# Side-chain changes at the interface of a minibinder with a Gemmatimonadota acylphosphatase

The target was an acylphosphatase from Gemmatimonadota, a member of a family of small enzymes that hydrolyse acyl phosphates. Its binding site comprised one face of a helix and the neighbouring loops and strands.

Target sequence: MESIHIEIRGRVQGVGFRWFVVEKAEELSLAGWVRNTSHGSVEIAAAGQRDALERFEAAMKPGPRGARVEEVRRLAAITPDSLPARFEIVR

Starting minibinder, 93 residues: MGRDEEEERREKRKFFHRFYYQNPELLEELRKKYAPDLTDLEVDLVFDAVMEEYLQNPGMSVEQMEELIRIEAAKGRREREEEERRERKRRKQ

Here is the predicted structure of the unmutated complex.
Amino acid sequence: MESIHIEIRGRVQGVGFRWFVVEKAEELSLAGWVRNTSHGSVEIAAAGQRDALERFEAAMKPGPRGARVEEVRRLAAITPDSLPARFEIVR
Amino acid sequence: MGRDEEEERREKRKFFHRFYYQNPELLEELRKKYAPDLTDLEVDLVFDAVMEEYLQNPGMSVEQMEELIRIEAAKGRREREEEERRERKRRKQ
């Protein structure tokens, strides 16, 4: 079980990005969470199999219709066991 | 909630998401009509609230959903105005 912790920047709020993330995480059987930040980005922490995490991260670059992803940044590591088993939107 | 109920809830959520968020022309039209002065973050909060209500009553008509959008956007607008009033009072001290 591995994890990623990333921030998505661009036009990514107000376009259904968090729900797009939930759908991808559920398809790939990932644990974790997604949230909107106060400065206009989307923050994600996810855990699962390495190949699933690679597919998940690759899906973030195009994003959903209506989004414009300008940057995907890696953030500080998060312990996989600390993440919610059912992927959820958080505040 | 049982497993079948959770899967049904997930399918209803996917339908709502595909109808509103994966239809950007509709989403933009609704934003212009009901929430032109809200930030993107506030618009997400509006649609989160509408989705939660839809999940509890999936028989809602489009008219009922748009009325909820209107109601929730007005709440967001009112909350921002109250925060601005509080901030003005703090600056007078």

All structures were computed, and every effect on binding was judged from a predicted interface rather than measured. Each mutant was made from, and compared with, the best design up to that point, called the template.

## Contacts along binder helices 1 and 3

The first mutant combined R13N, D40W and L41P. In the template, binder Arg13 lay against target Trp19 and formed a salt bridge with target Glu26, while binder Asp40 and Leu41, in helix 3, touched target Gln13 and Asn36, respectively. The combination was predicted to impair binding severely. The binder could not be placed reliably. Proline may have disturbed helix 3, but its effect could not be separated from the others.

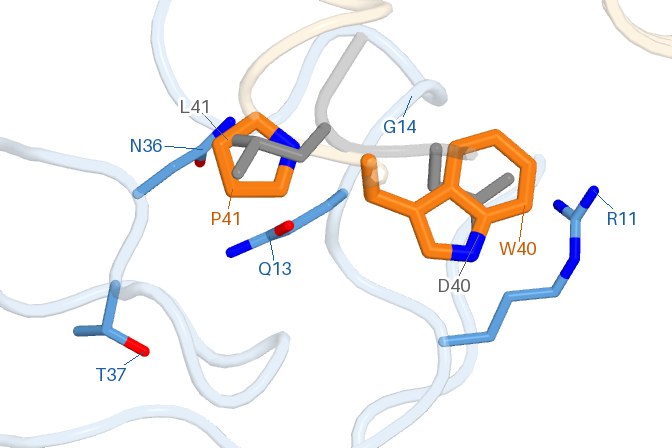
Binder changes L41P and D40W near target Gln13 and Asn36, with old side chains in gray, new ones in orange and target residues in blue. In every panel, a dashed line is a polar contact in that particular model; only those that persist from model to model count as bonds in the text.

R10N, H17D and D44Q were made together. Binder Arg10 had paired with target Glu26, and binder His17 had touched target Trp19 and hydrogen-bonded to Glu23 and the Gly16 backbone. Binder Asp44 had rested against target Arg18 and hydrogen-bonded to Asn36 and the Gly14 backbone. Predicted binding was greatly impaired, and no dependable complex emerged. Lost polar contacts and a new negative charge near target Glu23 were both plausible causes.

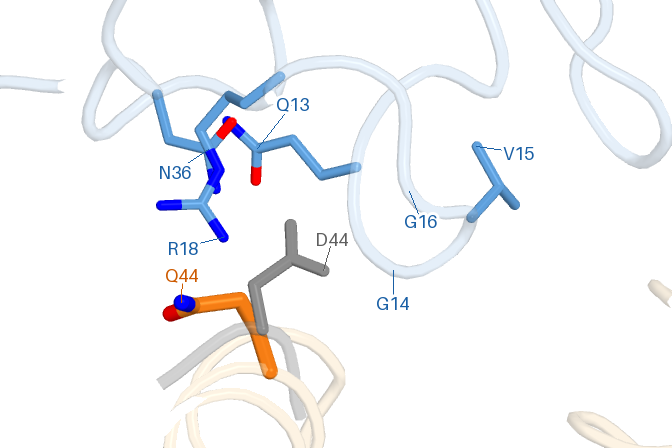
Binder D44Q, laid onto the template's pose, near target Gly14, Arg18 and Asn36.

D40Q alone replaced the binder aspartate beside target Gln13 with a longer, neutral amide. It was predicted to impair binding severely, leaving the binder's position uncertain. The contact with Gln13 did not explain so large an effect, although the negative charge may have mattered near target Arg11.

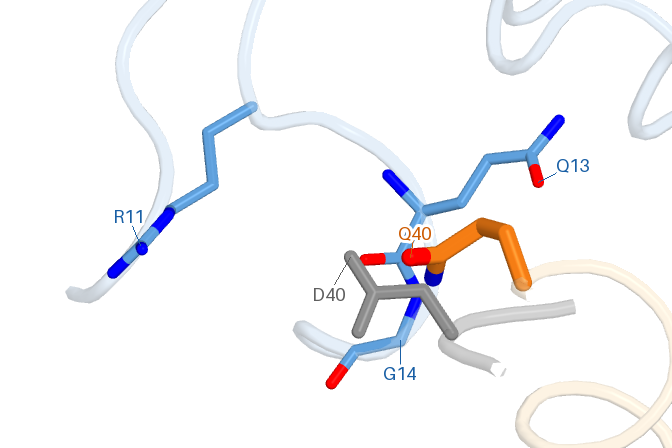
Binder D40Q with target Arg11, Gln13 and Gly14.

R13V put a short, branched side chain in helix 1, where the binder's arginine had contacted target Trp19 and Glu26. Predicted binding was essentially unchanged, and the template was kept. Val13 still touched Trp19 but lacked the salt bridge, while a new one joined binder Glu28 to target Arg11. The original ion pair may have been dispensable, or the new one may have compensated.

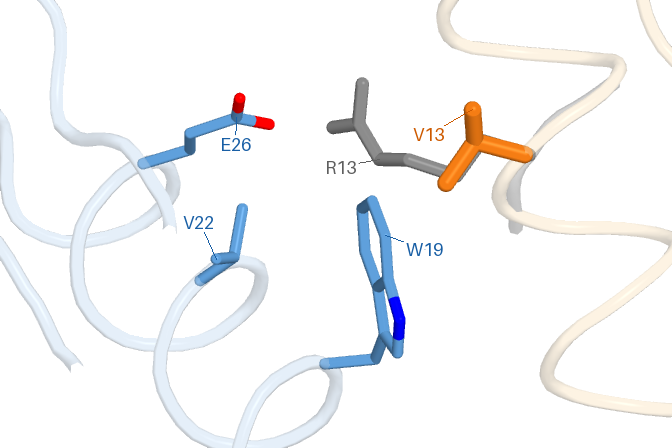
Binder R13V with target Trp19, Val22 and Glu26.

D40E lengthened the binder side chain next to target Gln13 by one methylene group while keeping its charge. This change was predicted to impair binding. Glu40 retained the Gln13 contact and gained a salt bridge with target Arg11, but binder Asp48 lost its hydrogen bond to target Trp19. Glutamate fared better than glutamine and worse than aspartate, suggesting that both charge and short reach mattered.

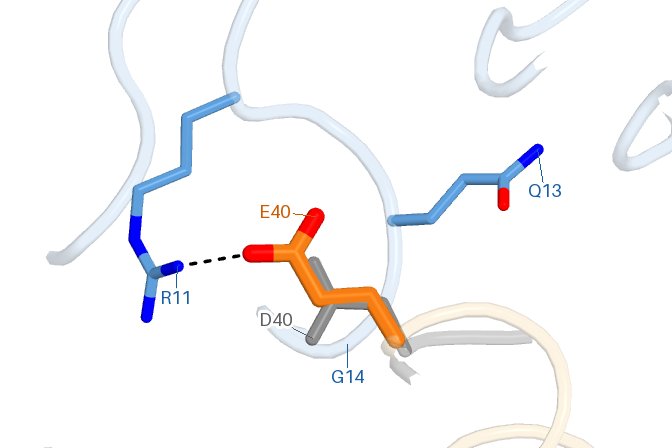
Binder D40E with target Arg11, Gln13 and Gly14.

The next mutant carried E6Q, R13Y and D48Y. Binder Glu6, Arg13 and Asp48 had formed salt bridges with target Arg86, Glu26 and Arg18, respectively, and Arg13 and Asp48 had also contacted target Trp19. A large impairment of binding was predicted, with no trustworthy arrangement of the chains. Removing these complementary charges together probably contributed, though no single change could be blamed.

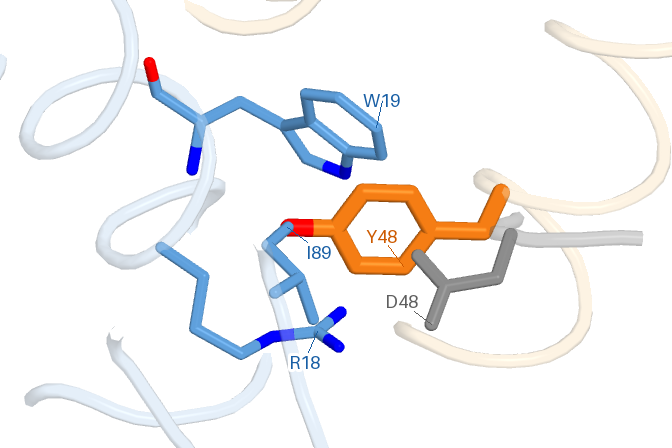
Binder D48Y, laid onto the template's pose, with target Arg18, Trp19 and Ile89.

## Around the target's Gly14–Gly16 loop

L27M altered a leucine in binder helix 2 that only grazed target Gly14 and Val15. It was predicted to improve binding, and this mutant became the template. Met27 made only a marginal contact with Gly14, so direct contacts did not account for the gain. The more flexible methionine may have helped the binder's helices settle around the loop.

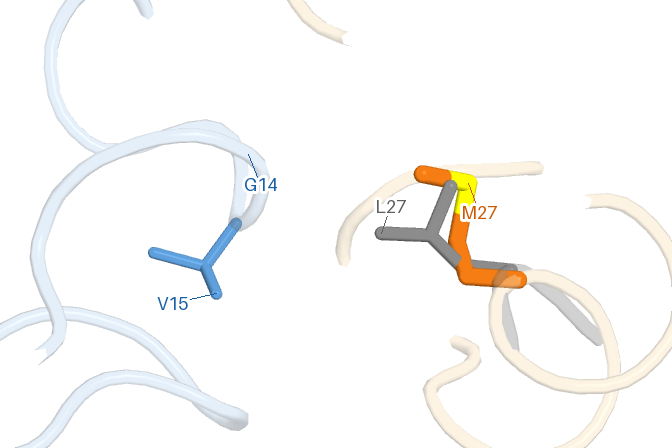
Binder L27M with target Gly14 and Val15.

D44N exchanged a carboxylate for an amide of similar size at the binder position that met target Gly14, Arg18 and Asn36. Binding was predicted to be severely impaired, and the complex could no longer be modelled with confidence. The charge or hydrogen-bonding pattern was the likely requirement: aspartate accepts hydrogen bonds through both oxygens and suits a site with backbone amides and a nearby arginine.

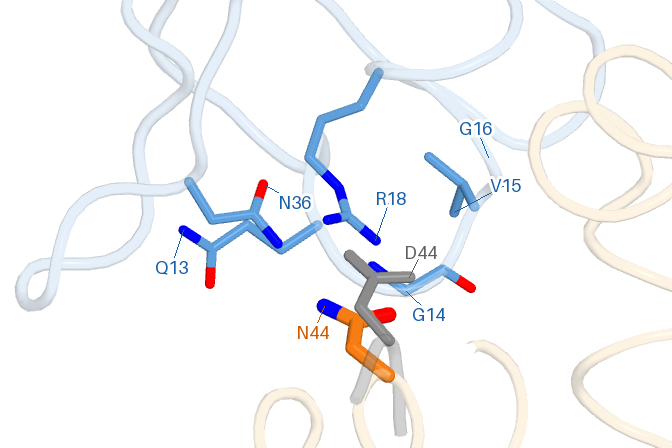
Binder D44N, laid onto the template's pose, near target Gly14, Arg18 and Asn36.

Y21L removed the aromatic ring of binder Tyr21, which lay against target Val15 and Gly16 in this template. The change was predicted to impair binding. Leu21 touched target Gly16 and Trp19, and binder His17 gained a packing contact with target Glu23. A flat ring probably covered this surface better than the smaller, branched leucine.

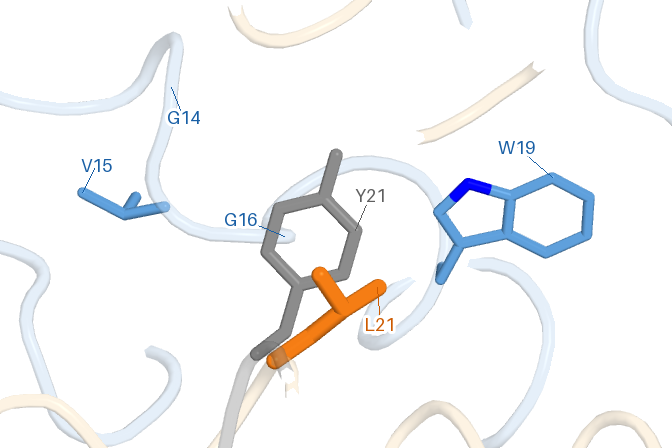
Binder Y21L with target Gly14, Val15, Gly16 and Trp19.

H17A shortened the binder histidine that hydrogen-bonded to the target's Gly16 backbone and touched its Trp19. Predicted binding improved, and the change was carried forward with L27M. Ala17 gave up the hydrogen bond but stayed against Trp19. Binder Tyr20 gained contacts with target Val15 and Gly16, while binder Tyr21 left Val15 and reached target Phe20. The small, helix-favouring alanine may have let these neighbouring rings approach the target more closely.

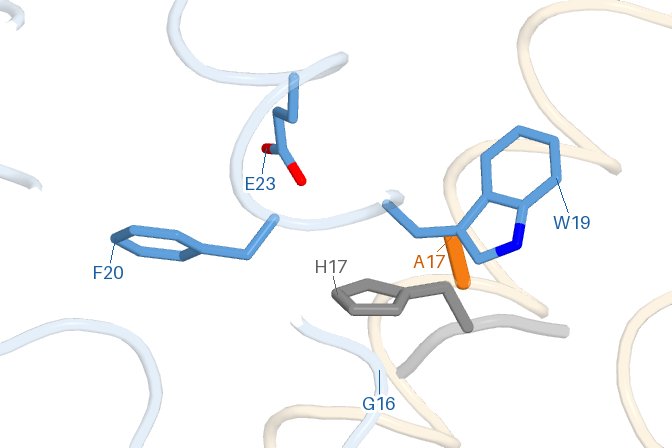
Binder H17A with target Gly16, Trp19, Phe20 and Glu23.

Y21F removed the hydroxyl of binder Tyr21, which now touched target Gly16, Trp19, Phe20 and Pro64 and hydrogen-bonded to Glu23. No appreciable effect on binding was predicted, so the template retained tyrosine. Phe21 contacted only Gly16 and Trp19, binder Ala17 lost its contact with Trp19, and binder Tyr20 lost those with target Val15 and Gly16. These losses were not reflected in the outcome, which, beside that of leucine, suggested that the ring mattered more than the hydroxyl.

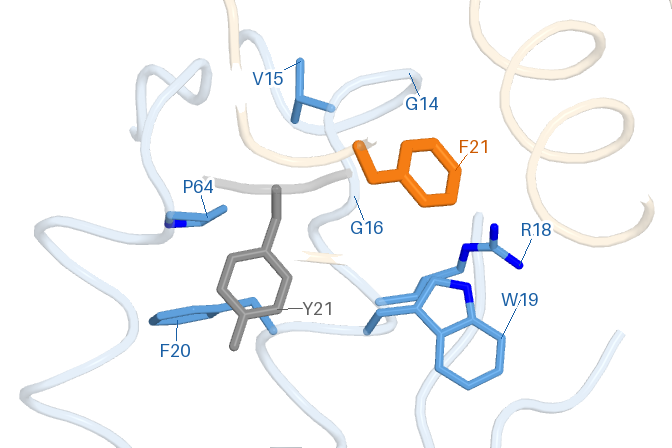
Binder Y21F near target Gly16, Trp19, Phe20 and Pro64.

## The target's Trp19 helix and flanking loops

P24A, D48R and M51Y were introduced together. Binder Pro24 had rested on target Arg65 and Gly66, binder Asp48 had bonded to target Arg18 and Trp19, and binder Met51 had touched that same tryptophan. The set was predicted to impair binding greatly and gave no reliable binding geometry. Repulsion between the new arginine and target Arg18 was a reasonable explanation, but either accompanying change could have contributed.

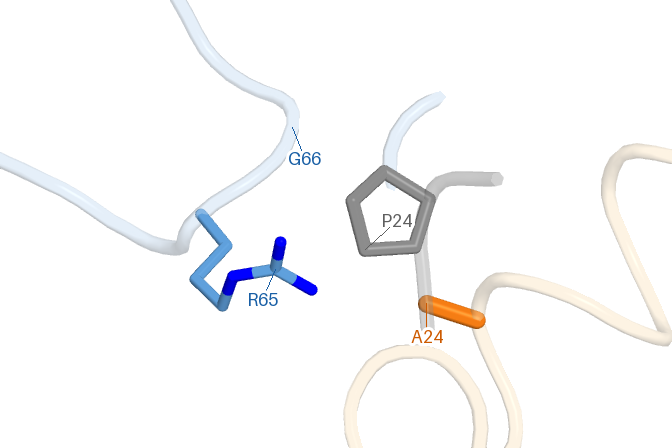
Binder P24A, laid onto the template's pose, with target Arg65 and Gly66.

R10M, R13N and A17E altered one face of binder helix 1. Arg10 had only brushed target Glu26, and Ala17 had touched target Trp19. Arg13 had contacted both, while lying near the like-charged target Arg86. Predicted binding was severely impaired. None of the new side chains kept a consistent target contact, and binder Arg18 lost its salt bridge with target Glu23. In helix 3, binder Asp40 gained a contact with target Gly14, and binder Asp44 a salt bridge with target Arg18. Polar replacements beside Trp19 may have loosened helix 1 from the target.

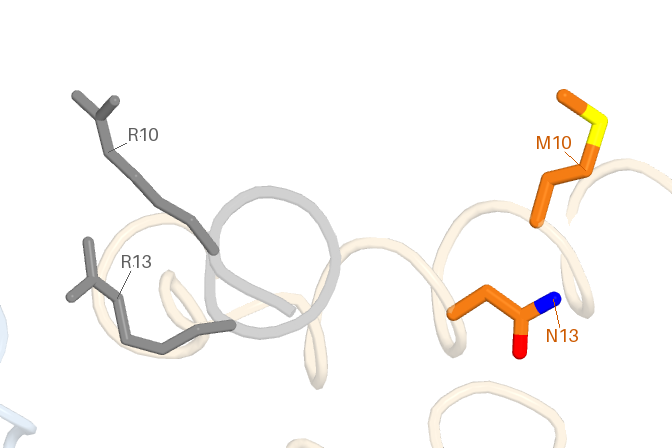
Binder R13N and R10M, with the template binder laid onto the mutant's pose.

Another mutant combined Y20S, D40A and L41Q. Binder Tyr20 had covered target Gly14 to Gly16 and hydrogen-bonded to the Gly14 backbone, while binder Asp40 and Leu41 had met target Gln13 and Asn36. Together the changes were predicted to impair binding sharply. Ser20 made no lasting contact, Ala40 still touched Gln13, and Gln41 merely skimmed target Gln13 and Asn36 to Ser38. Binder Ala17, Arg18 and Tyr21 also lost contacts with target Trp19, Glu23 and Pro64, respectively. Uncovering the loop and removing the charge at position 40 may both have been costly.

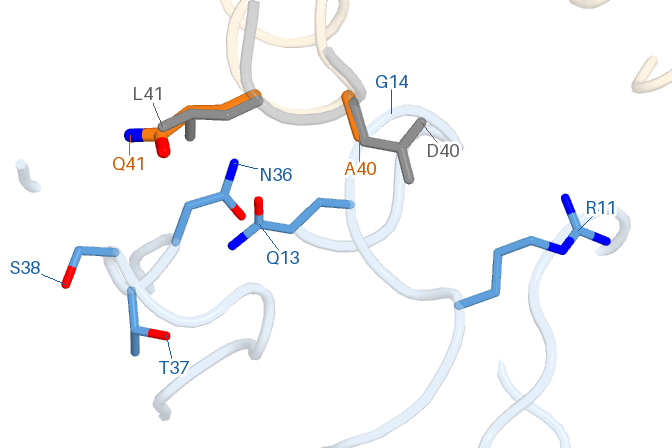
Binder L41Q and D40A near target Gln13, Asn36, Thr37 and Ser38.

R10W, Y21F and Q56D were then combined. Binder Arg10 had scarcely reached target Glu26, and binder Gln56 had no persistent target contact. Binder Tyr21 had lain against target Gly16, Trp19, Phe20 and Pro64, with a hydrogen bond to Glu23. The combination was predicted to improve binding and became the template. Trp10 packed against target Trp19 and Val22 and hydrogen-bonded to Glu26. Phe21 kept the tyrosine's packing partners and touched Glu23, while Asp56 stayed out of contact. Binder Lys14 gained contacts with Trp19 and Val22, although binder Glu11 approached the like-charged Glu26 and binder Asp44 lost its packing against target Arg18. Because Y21F alone had been neutral, the indole's added nonpolar surface and hydrogen bond offered a plausible explanation, but R10W was never tested separately.

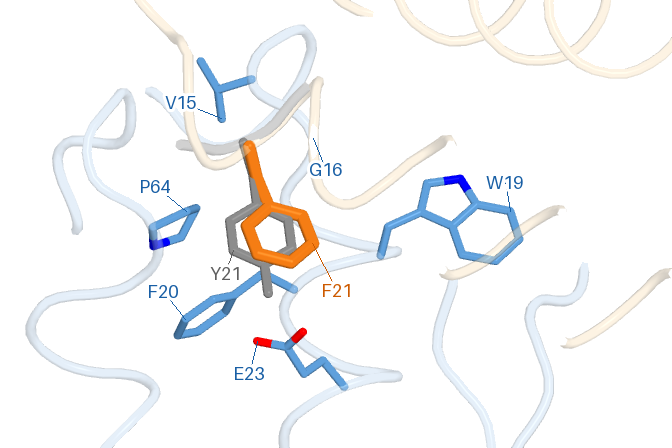
Binder Y21F near target Gly16, Trp19, Phe20, Glu23 and Pro64.

P24Q replaced the proline in binder helix 2 that sat against target Arg65 and Gly66. A large impairment of binding was predicted, and the change was not kept. Gln24 touched only Arg65, and the distant binder Trp10 lost its contact with target Trp19 and its hydrogen bond to Glu26. Binder Asp44 regained its contact with target Arg18 and binder Glu11 moved clear of Glu26, evidently without compensating. The rigid proline may have helped set the orientation of helix 1.

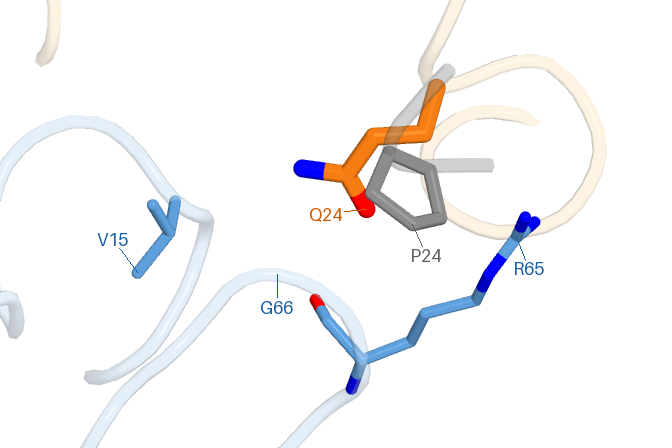
Binder P24Q with target Val15, Arg65 and Gly66.

## The interface as a whole

The best design carried R10W, H17A, Y21F, L27M and Q56D. Together these changes were predicted to improve binding greatly over the start, and the interface was modelled with confidence.

Final sequence: MGRDEEEERWEKRKFFARFYFQNPELMEELRKKYAPDLTDLEVDLVFDAVMEEYLDNPGMSVEQMEELIRIEAAKGRREREEEERRERKRRKQ

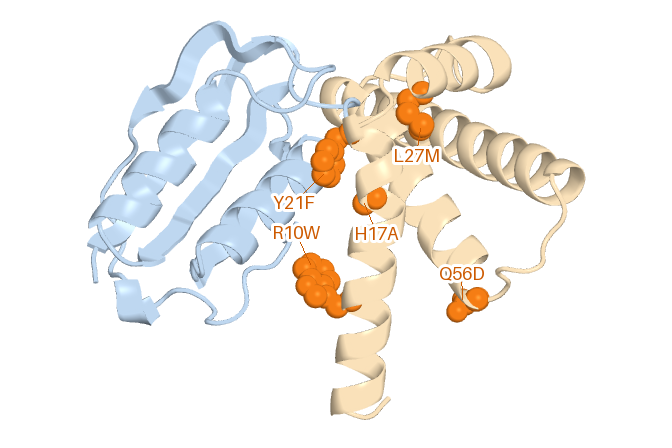
The final complex, with the target in pale blue, the binder in pale orange and side chains that differ from the start as orange spheres.

The predictions favoured a binder that surrounded target Trp19 with nonpolar surface, supplied here by binder Trp10, Ala17, Phe21, Met51 and the long side chains of Arg13 and Lys14. They preferred a small residue at binder position 17 and an aromatic ring, tyrosine or phenylalanine, at 21. Binder Tyr20 covered the target's Gly14–Gly16 loop, although neither it nor Trp10 was tested alone. Proline suited position 24, against target Arg65 and Gly66, and methionine was preferred to leucine at 27 for reasons the contacts left unclear.

On binder helix 3, the predictions favoured short acidic side chains: Asp40 beside target Gln13, Asp44 bonded to target Gly14 and Asn36, and, on evidence from combined changes only, Asp48 paired with target Arg18. They argued against neutral amides at 40 or 44, a longer acid at 40 even when it added a salt bridge, leucine at 21 and glutamine at 24.